An arginine on one strand of the target sits amid the binder's side chains, paired with an aspartate and a glutamate and hydrogen-bonded to a tyrosine. It belongs to a ChsH2 C-terminal OB-fold domain-containing protein from Hyphomicrobiales. The binder, a 66-residue minibinder, meets it through its second and third helices. Every structure and effect on binding here comes from computation, not experiment.

Target sequence: MTDKPPFTATELTRPFWDATLERRFLLQYDPAADRYQFYPRPISLFTPRTDLEWREASGAGTLVAVSLCHTPGPGFGPETPYILSIVRLREGPRVFARVTGAAYEDLRVGQEMRLVWGEERGEGREYLFAPAGANP

Starting binder: MKLDVDKFLEHELFAPYPQKQKNVVKKVLENYKENEGEVTDQDVQELIDNGHFYLYQKFGVKSPYQ

Structure prediction before any mutation:
């Protein structure tokens, strides 16, 4: 059993976490705004709608922020320091996730990133980013 | 307006986390501020939710949307 916190789905987040087990990253889509949002919410960020649609993200995005983190979480001691990023997905949302497949000093804000998948924990699978075109 | 990272982390969603854990998202948000221009209120709300979601995943404190 890993010391890392398991991913735990709620009624609201169930579709998202279930999809990660199939290596699919779902976004909520507001058809009235023609906008995507991430972290599953009960209401749109853009309009008062609550009838949001689930749409699969392309997995492509742009690195907009990066830092090297020295604070381990439970079970992350061997992986510390780790690289934390904010990536703007092609669909618009800004997603926080770890980076793999590159050294911190080689990452450049503005570079293309792609979604990659890590280990299954609890009710979901970890999502990460890597430079587009990098060997995993 | 530019992202105010210290005010950002005063949001109630971050209250359960000790400062050492909040610093995980603080560092990347300071870098975001250096790289990105002005943010709307919607941008800030998105970043708050997504940063908190990451802290929840990392440290296991209660999710805001259960």
């Amino acid at each position: 059993m890993t010391d890392k916190p398991p991913f735990t789905a709620t009624e609201l987040t169930r579709p998202f976490w279930d999809a990660t087990l199939e290596r699919r990253f779902l976004l909520q889509y507001d058809p009235a705004a023609d906008r995507y949002q991430f972290y599953p919410r009960p209401i749109s960020l853009f309009t008062p709608r609550t009838d949001l649609e689930w749409r699969e993200a392309s997995g492509a995005g742009t690195l907009v922020a990066v830092s090297l983190c020295h604070t381990p979480g439970p079970g992350f001691g061997p992986e510390t320091p780790y690289i934390l990023s904010i990536v703007r997905l092609r669909e618009g949302p800004r997603v926080f996730a770890r980076v793999t497949g590159a050294a911190y000093e080689d990452l450049r804000v503005g570079q293309e990133m792609r979604l990659v998948w890590g280990e299954e924990r609890g009710e979901g699978r970890e999502y990460l980013f890597a430079p587009a075109g990098a060997n995993p | 307006m530019k992202l105010d990272v210290d005010k950002f982390l005063e949001h109630e969603l971050f209250a359960p986390y000790p400062q050492k854990q909040k610093n995980v998202v603080k560092k990347v948000l300071e870098n975001y501020k250096e790289n990105e221009g002005e943010v709307t209120d919607q941008d800030v709300q998105e970043l708050i939710d997504n940063g908190h979601f990451y802290l929840y995943q990392k440290f296991g404190v209660k999710s805001p949307y259960q």

That arginine is the target's Arg94, next to a hydrophobic patch formed by Leu84, Ile86 and Phe96. Each round makes several replacements in the parent sequence, the best design so far, so explanations for individual residues are inferences.

## Round 1: Positions 32, 53 and 58

What effect does Y32D+F53V+K58R have on binding?

Prediction: A very unfavourable one; binding suffers greatly.

The variant has no reliable pose. In the parent sequence, Tyr32 hydrogen-bonds to target Arg94, and Phe53 nestles among the target's Phe16, Trp17, Phe38 and Tyr39. Losing both rings plausibly removes an anchor from each helix.

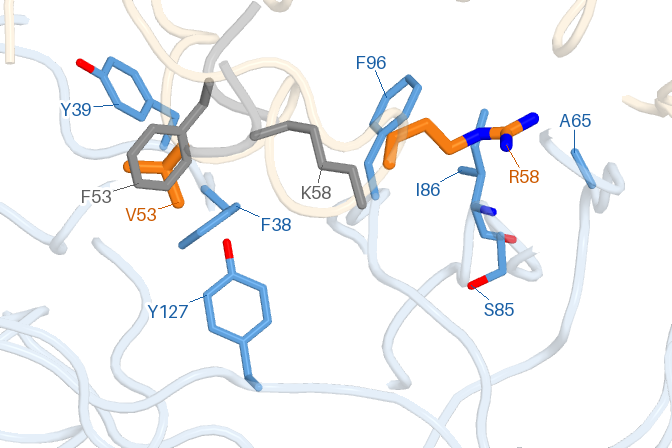
K58R and F53V overlaid on the earlier pose near target Phe38, Tyr39 and Phe96, with old side chains gray, new ones orange and target residues blue. Here and below, any dashes link polar atoms that lie close in one sampled model; the description keeps to bonds found in a majority of the models.

## Round 2: Positions 20, 52 and 58

What is K20E+H52E+K58L likely to do to binding?

Prediction: Likely enhance it, and this becomes the parent sequence.

Binder Lys58 holds a positive charge close to target Arg98. Leucine keeps the packing against target Gly73 and Phe76 while presumably relieving that repulsion. The binder's Glu20 meets target Thr71 just as lysine does, and its Glu52 only grazes Tyr39. Binder Tyr56 and Gln57 also gain hydrogen bonds to the target.

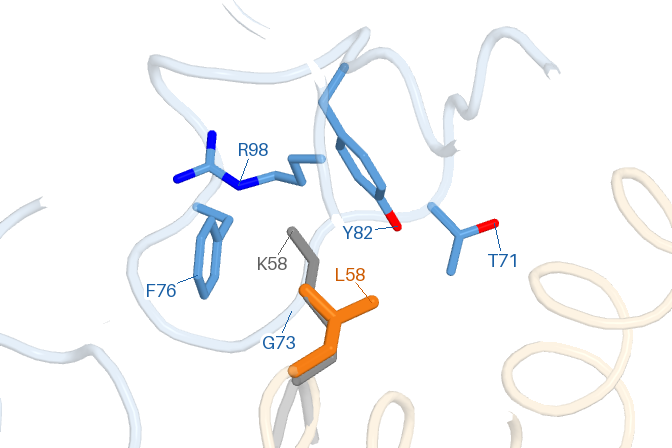
K58L beside target Gly73, Phe76 and Arg98.

## Round 3: Positions 24, 54 and 62

How would binding shift with V24L+Y54W+K62Y?

Prediction: It would likely weaken sharply.

Binder residue 24 moves from target Thr71 to Cys69. Binder Tyr54 touches target Leu84, Phe96 and Ala97, whereas tryptophan reaches only Phe96. Residue 62 stays out of contact. Helix 2 also loses a hydrogen bond to target Leu68, suggesting that the added bulk disturbs its seating.

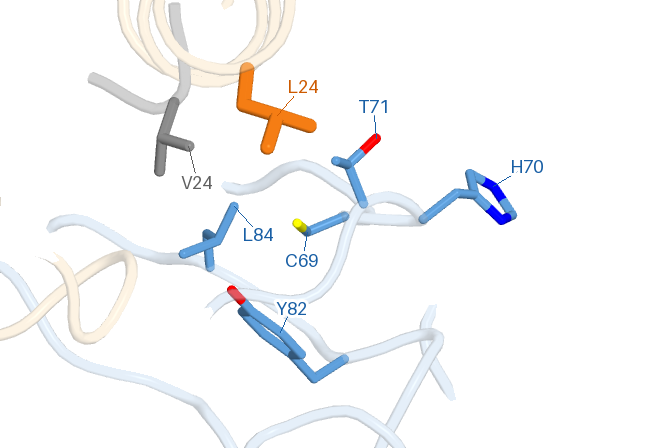
V24L near target Cys69 and Thr71.

## Round 4: Positions 28, 46 and 65

Is binding diminished in the V28L+E46F+Y65F variant?

Prediction: Yes, greatly.

Binder Glu46 holds target Arg94 through a salt bridge and a hydrogen bond to its backbone, and a phenylalanine side chain can supply neither. The binder's Leu28 keeps valine's partners, while its Phe65 gives up a faint contact with target Tyr39. The lost polar bonds look the likeliest cause.

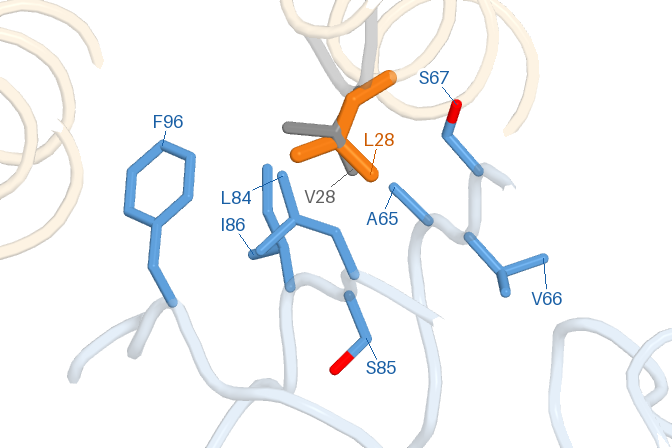
V28L against target Ala65, Leu84, Ile86 and Phe96.

## Round 5: Positions 35, 45 and 57

Does N35T+Q45Y+Q57G outperform the parent sequence?

Prediction: No, it falls far short.

Glycine at binder position 57 gives up packing against target Phe7, Trp17 and Tyr127, and may loosen the helix. Binder Tyr45 loses glutamine's contact with target Leu45. Binder Thr35 looks milder, preserving the hydrogen bond to the backbone of target Val64.

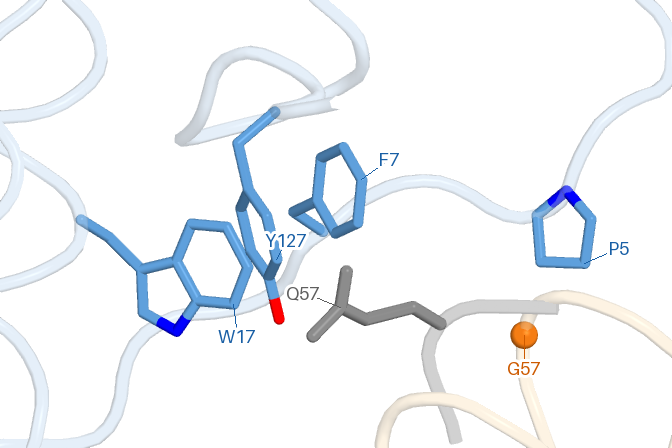
Q57G near target Phe7, Trp17 and Tyr127.

## Round 6: Positions 43, 53 and 54

How does D43W+F53M+Y54W affect binding?

Prediction: Unfavourably, by a wide margin.

Binder Trp43 spreads over target Ile86, Arg94 and Phe96 but sacrifices aspartate's salt bridge. The binder's Met53 loses target Phe38, its Trp54 loses Leu84 and Ala97, and the whole pose shifts. More hydrophobic surface apparently cannot make up for the original fit.

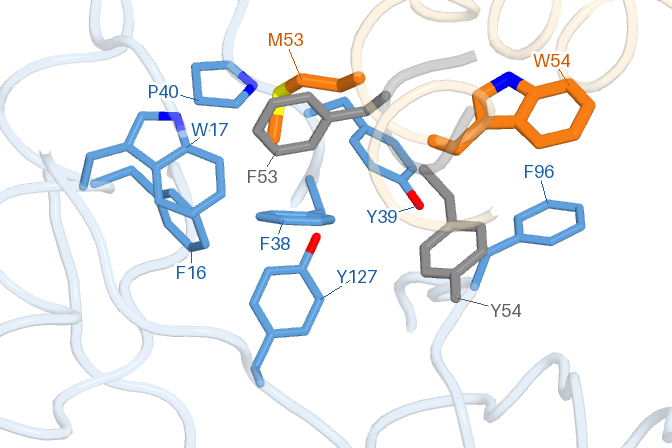
F53M and Y54W near target Trp17, Phe38, Tyr39 and Phe96.

## Round 7: Positions 24, 45 and 53

What is V24S+Q45S+F53Y likely to do?

Prediction: Likely diminish binding severely.

Tyrosine adds only a hydroxyl to binder Phe53, yet contacts with target Phe16, Phe38 and Pro40 disappear. This aromatic pocket may have little room for a polar tip. Both serines change partners too: Ser24 meets target Cys69, and the backbone of Ser45 bonds to target Arg41.

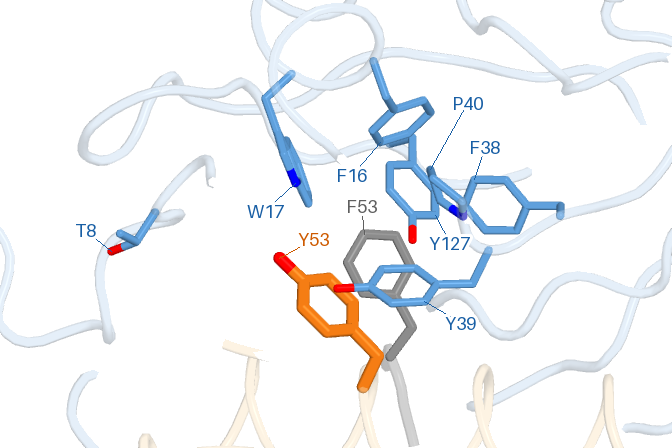
F53Y among target Phe16, Trp17, Phe38 and Tyr39.

## Round 8: Positions 31, 32 and 49

How would binding shift if the binder took on N31A+Y32K+D49E?

Prediction: It would probably become much weaker.

Binder Lys32 puts a positive charge beside target Arg94, where tyrosine offers packing and a hydrogen bond. Binder Ala31 loses asparagine's bond to the backbone of target Val66. Since Glu49 preserves the salt bridge to target Arg41, suspicion falls on the helix 2 replacements.

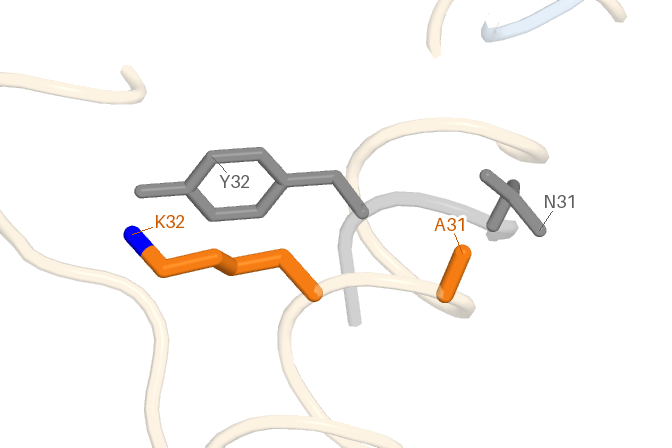
Y32K and N31A, with the old binder overlaid on the new pose.

## Round 9: Positions 53, 58 and 62

Does F53M+L58G+K62S diminish binding?

Prediction: Yes, it does.

Binder Met53 retains only Tyr39 of the target's aromatic pocket, and Gly58 merely brushes target Phe76, where leucine packs. Residue 62 has no lasting contact either way. Helix 3 seems to lose hydrophobic grip at both spots.

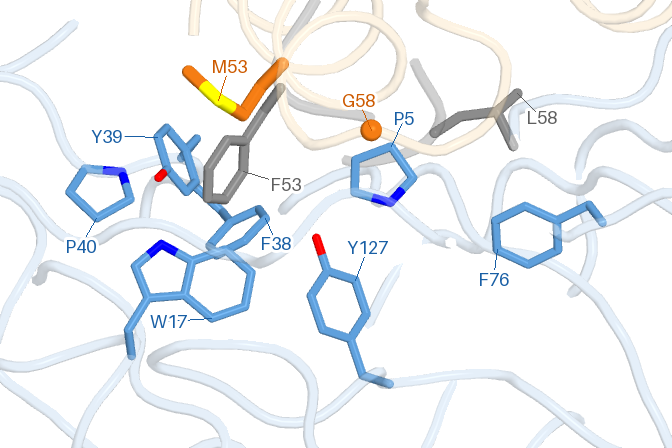
F53M and L58G near target Trp17, Tyr39 and Phe76.

## Round 10: Positions 35, 46 and 47

Is N35D+E46L+L47P a better binder than the parent sequence?

Prediction: No, it underperforms badly.

No dependable pose emerges. Proline probably disrupts helix 3 where binder Leu47 rests on target Arg94 and Phe96, and Leu46 cannot form glutamate's salt bridge. Binder Asp35 also lacks the amide that lets asparagine donate a hydrogen bond to the target backbone.

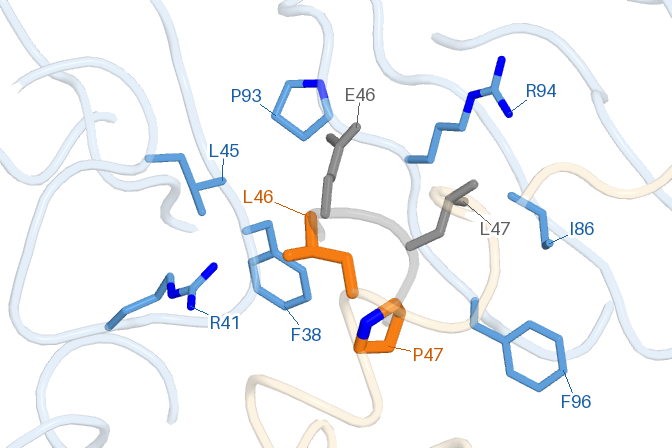
E46L and L47P near target Pro93, Arg94 and Phe96.

## Round 11: Positions 25, 31 and 43

What is the effect of V25K+N31E+D43Y?

Prediction: Strongly unfavourable for binding.

The variant cannot be placed with confidence, leaving only the old contacts as clues. Lysine brings charge to where binder Val25 touches target Phe96, glutamate replaces an amide bonded to the backbone of target Val66, and tyrosine removes a salt bridge to target Arg94. Any of these could contribute.

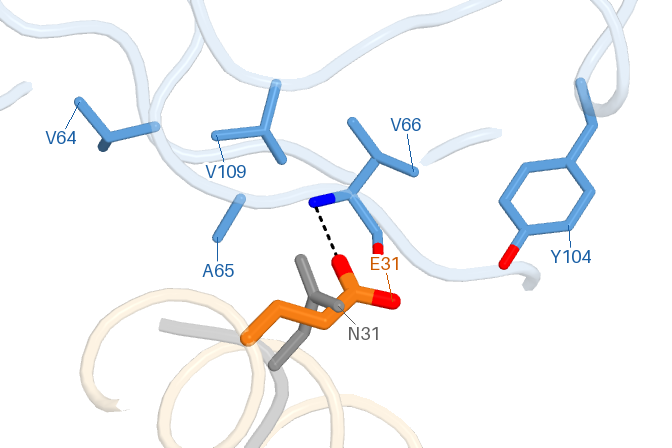
N31E beside target Val64, Ala65 and Val66.

## Round 12: Positions 31, 49 and 54

What is N31L+D49K+Y54F likely to do to binding?

Prediction: Likely very little, so the parent sequence stays.

Binder Leu31 loses the hydrogen bond to target Val66, and Lys49 loses the salt bridge to target Arg41. Binder Phe54 keeps tyrosine's partners and adds target Arg98, while the binder's Gln45 and Asn50 gain hydrogen bonds. Either the lost bonds matter little or the gains offset them.

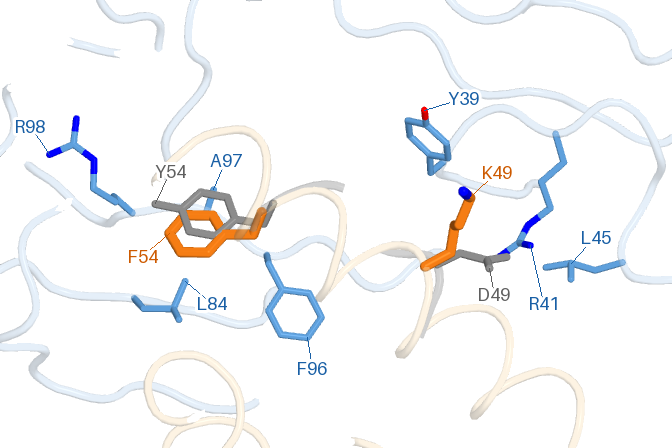
Y54F and D49K near target Arg41, Phe96 and Arg98.

## Round 13: Positions 54, 57 and 62

How would binding respond to Y54I+Q57T+K62R?

Prediction: It would probably strengthen, and all three replacements carry forward.

Binder Arg62 hydrogen-bonds to target Tyr39, giving an idle loop position a partner. The smaller Ile54 still touches target Leu84 and Phe96. Binder Thr57 lets go of target Trp17 and Tyr127 but keeps Phe7 and Arg121, and binder Phe53 now reaches Tyr127. The new bond and a closer fit of helix 3 may both help.

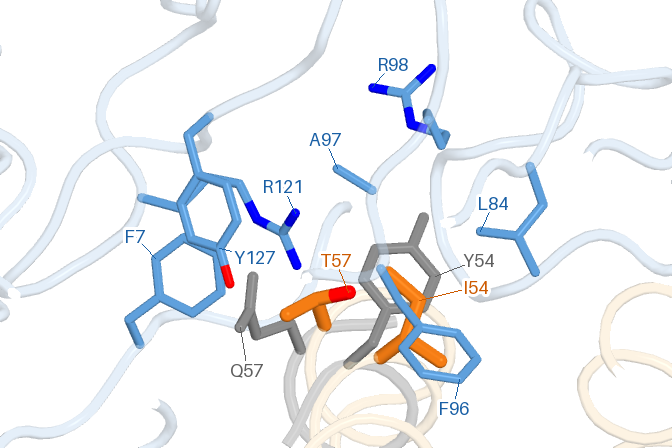
Q57T and Y54I near target Phe7, Leu84, Phe96 and Arg121.

## Round 14: Positions 27, 33 and 34

Is binding reduced by K27G+K33A+E34K?

Prediction: No, it is about the same, and the parent sequence stays.

Binder Gly27 loses lysine's hydrogen bond to the backbone of target Leu68 and only skims Ser67, so those contacts appear dispensable. Binder positions 33 and 34 have no steady partner before or after.

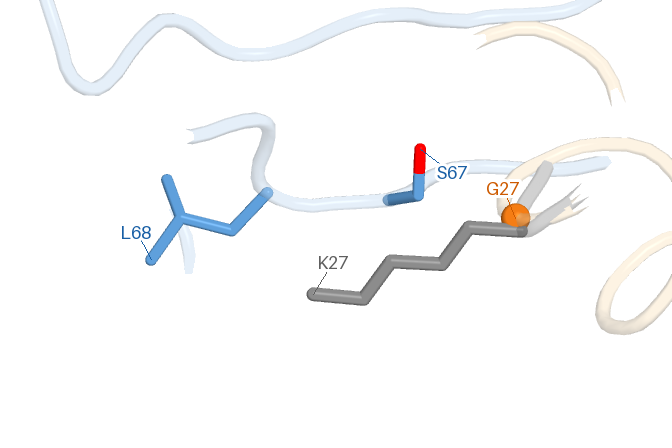
K27G beside target Ser67 and Leu68.

## Round 15: Positions 35, 53 and 58

Does N35Y+F53N+L58E bind better than the parent sequence?

Prediction: No, it does far worse.

There is no trustworthy pose. Polar side chains replace binder Phe53 and Leu58, both of which lie against target aromatic rings, and tyrosine replaces the amide bonded to target Val64. Glutamate might seem a natural partner for target Arg98, but any attraction fails to rescue this combination.

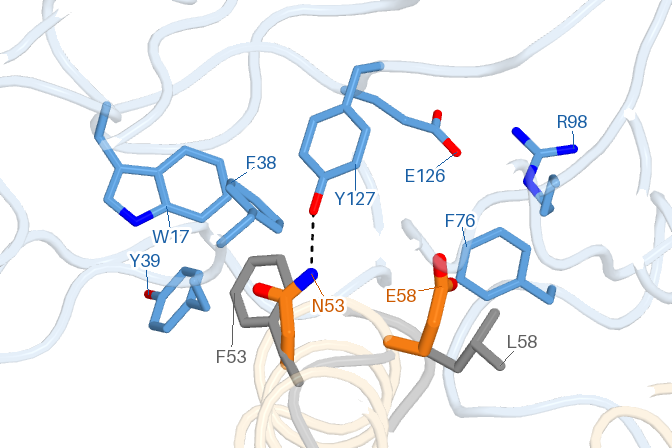
L58E and F53N near target Trp17, Phe38, Phe76 and Arg98.

## Round 16: Positions 8, 27 and 54

What effect does F8L+K27G+I54A have on binding?

Prediction: A favourable one; binding improves, and the replacements are kept.

Binder Ala54 retains target Phe96 but loses Leu84. The binder's Gly27 again drops the bond to target Leu68, its Leu8 stays off the interface, and its Val24 gains target Cys69. These contacts do not readily explain the improvement, though a small residue at 54 may help the helices settle.

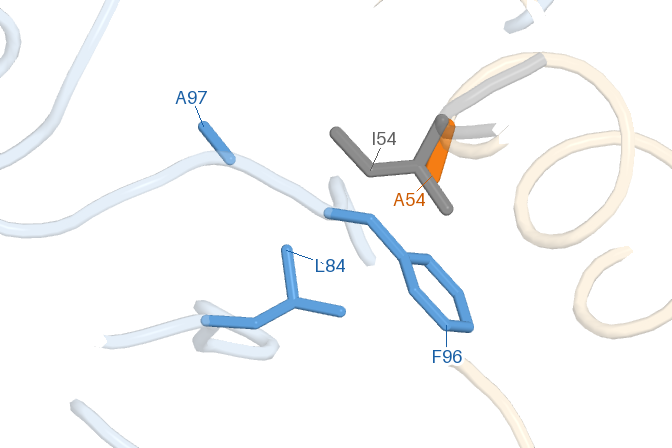
I54A beside target Leu84, Phe96 and Ala97.

## What this target wants

The round 16 design is the best overall, predicted to bind far better than the start. It carries F8L+K20E+K27G+H52E+Y54A+Q57T+K58L+K62R.

Final sequence: MKLDVDKLLEHELFAPYPQEQKNVVKGVLENYKENEGEVTDQDVQELIDNGEFALYTLFGVRSPYQ

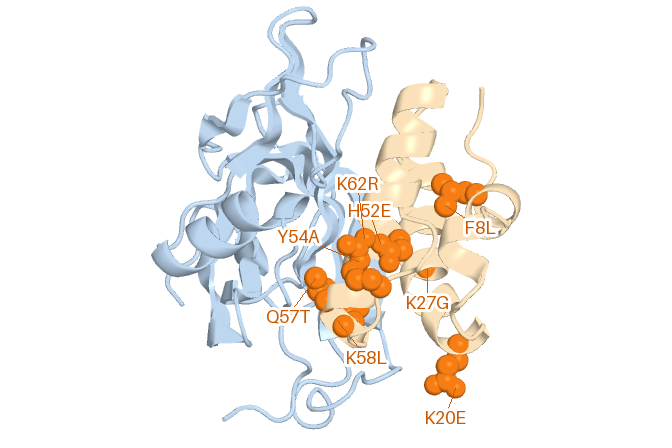
The final complex, with the target pale blue, the binder pale orange and side chains that differ from the start as orange spheres.

The predictions favour surrounding target Arg94 with acids at binder positions 43 and 46 and a tyrosine at 32. They also favour binder Phe53 in the target's aromatic pocket: every variant replacing it fares worse, though always with other changes alongside. Binder Val28 and Leu47 cover the patch around target Phe96, while the binder's Asn35 and Asn50 hydrogen-bond to the target backbone.

Further along the binder, the preferred designs have a small nonpolar residue at 54, threonine at 57, leucine at 58 and an arginine at 62 that reaches target Tyr39. Binder positions 27 and 49 look more forgiving. The predictions argue against combinations with tryptophan at 54, glycine or proline in helix 3, or positive charge facing target Arg94 or Arg98.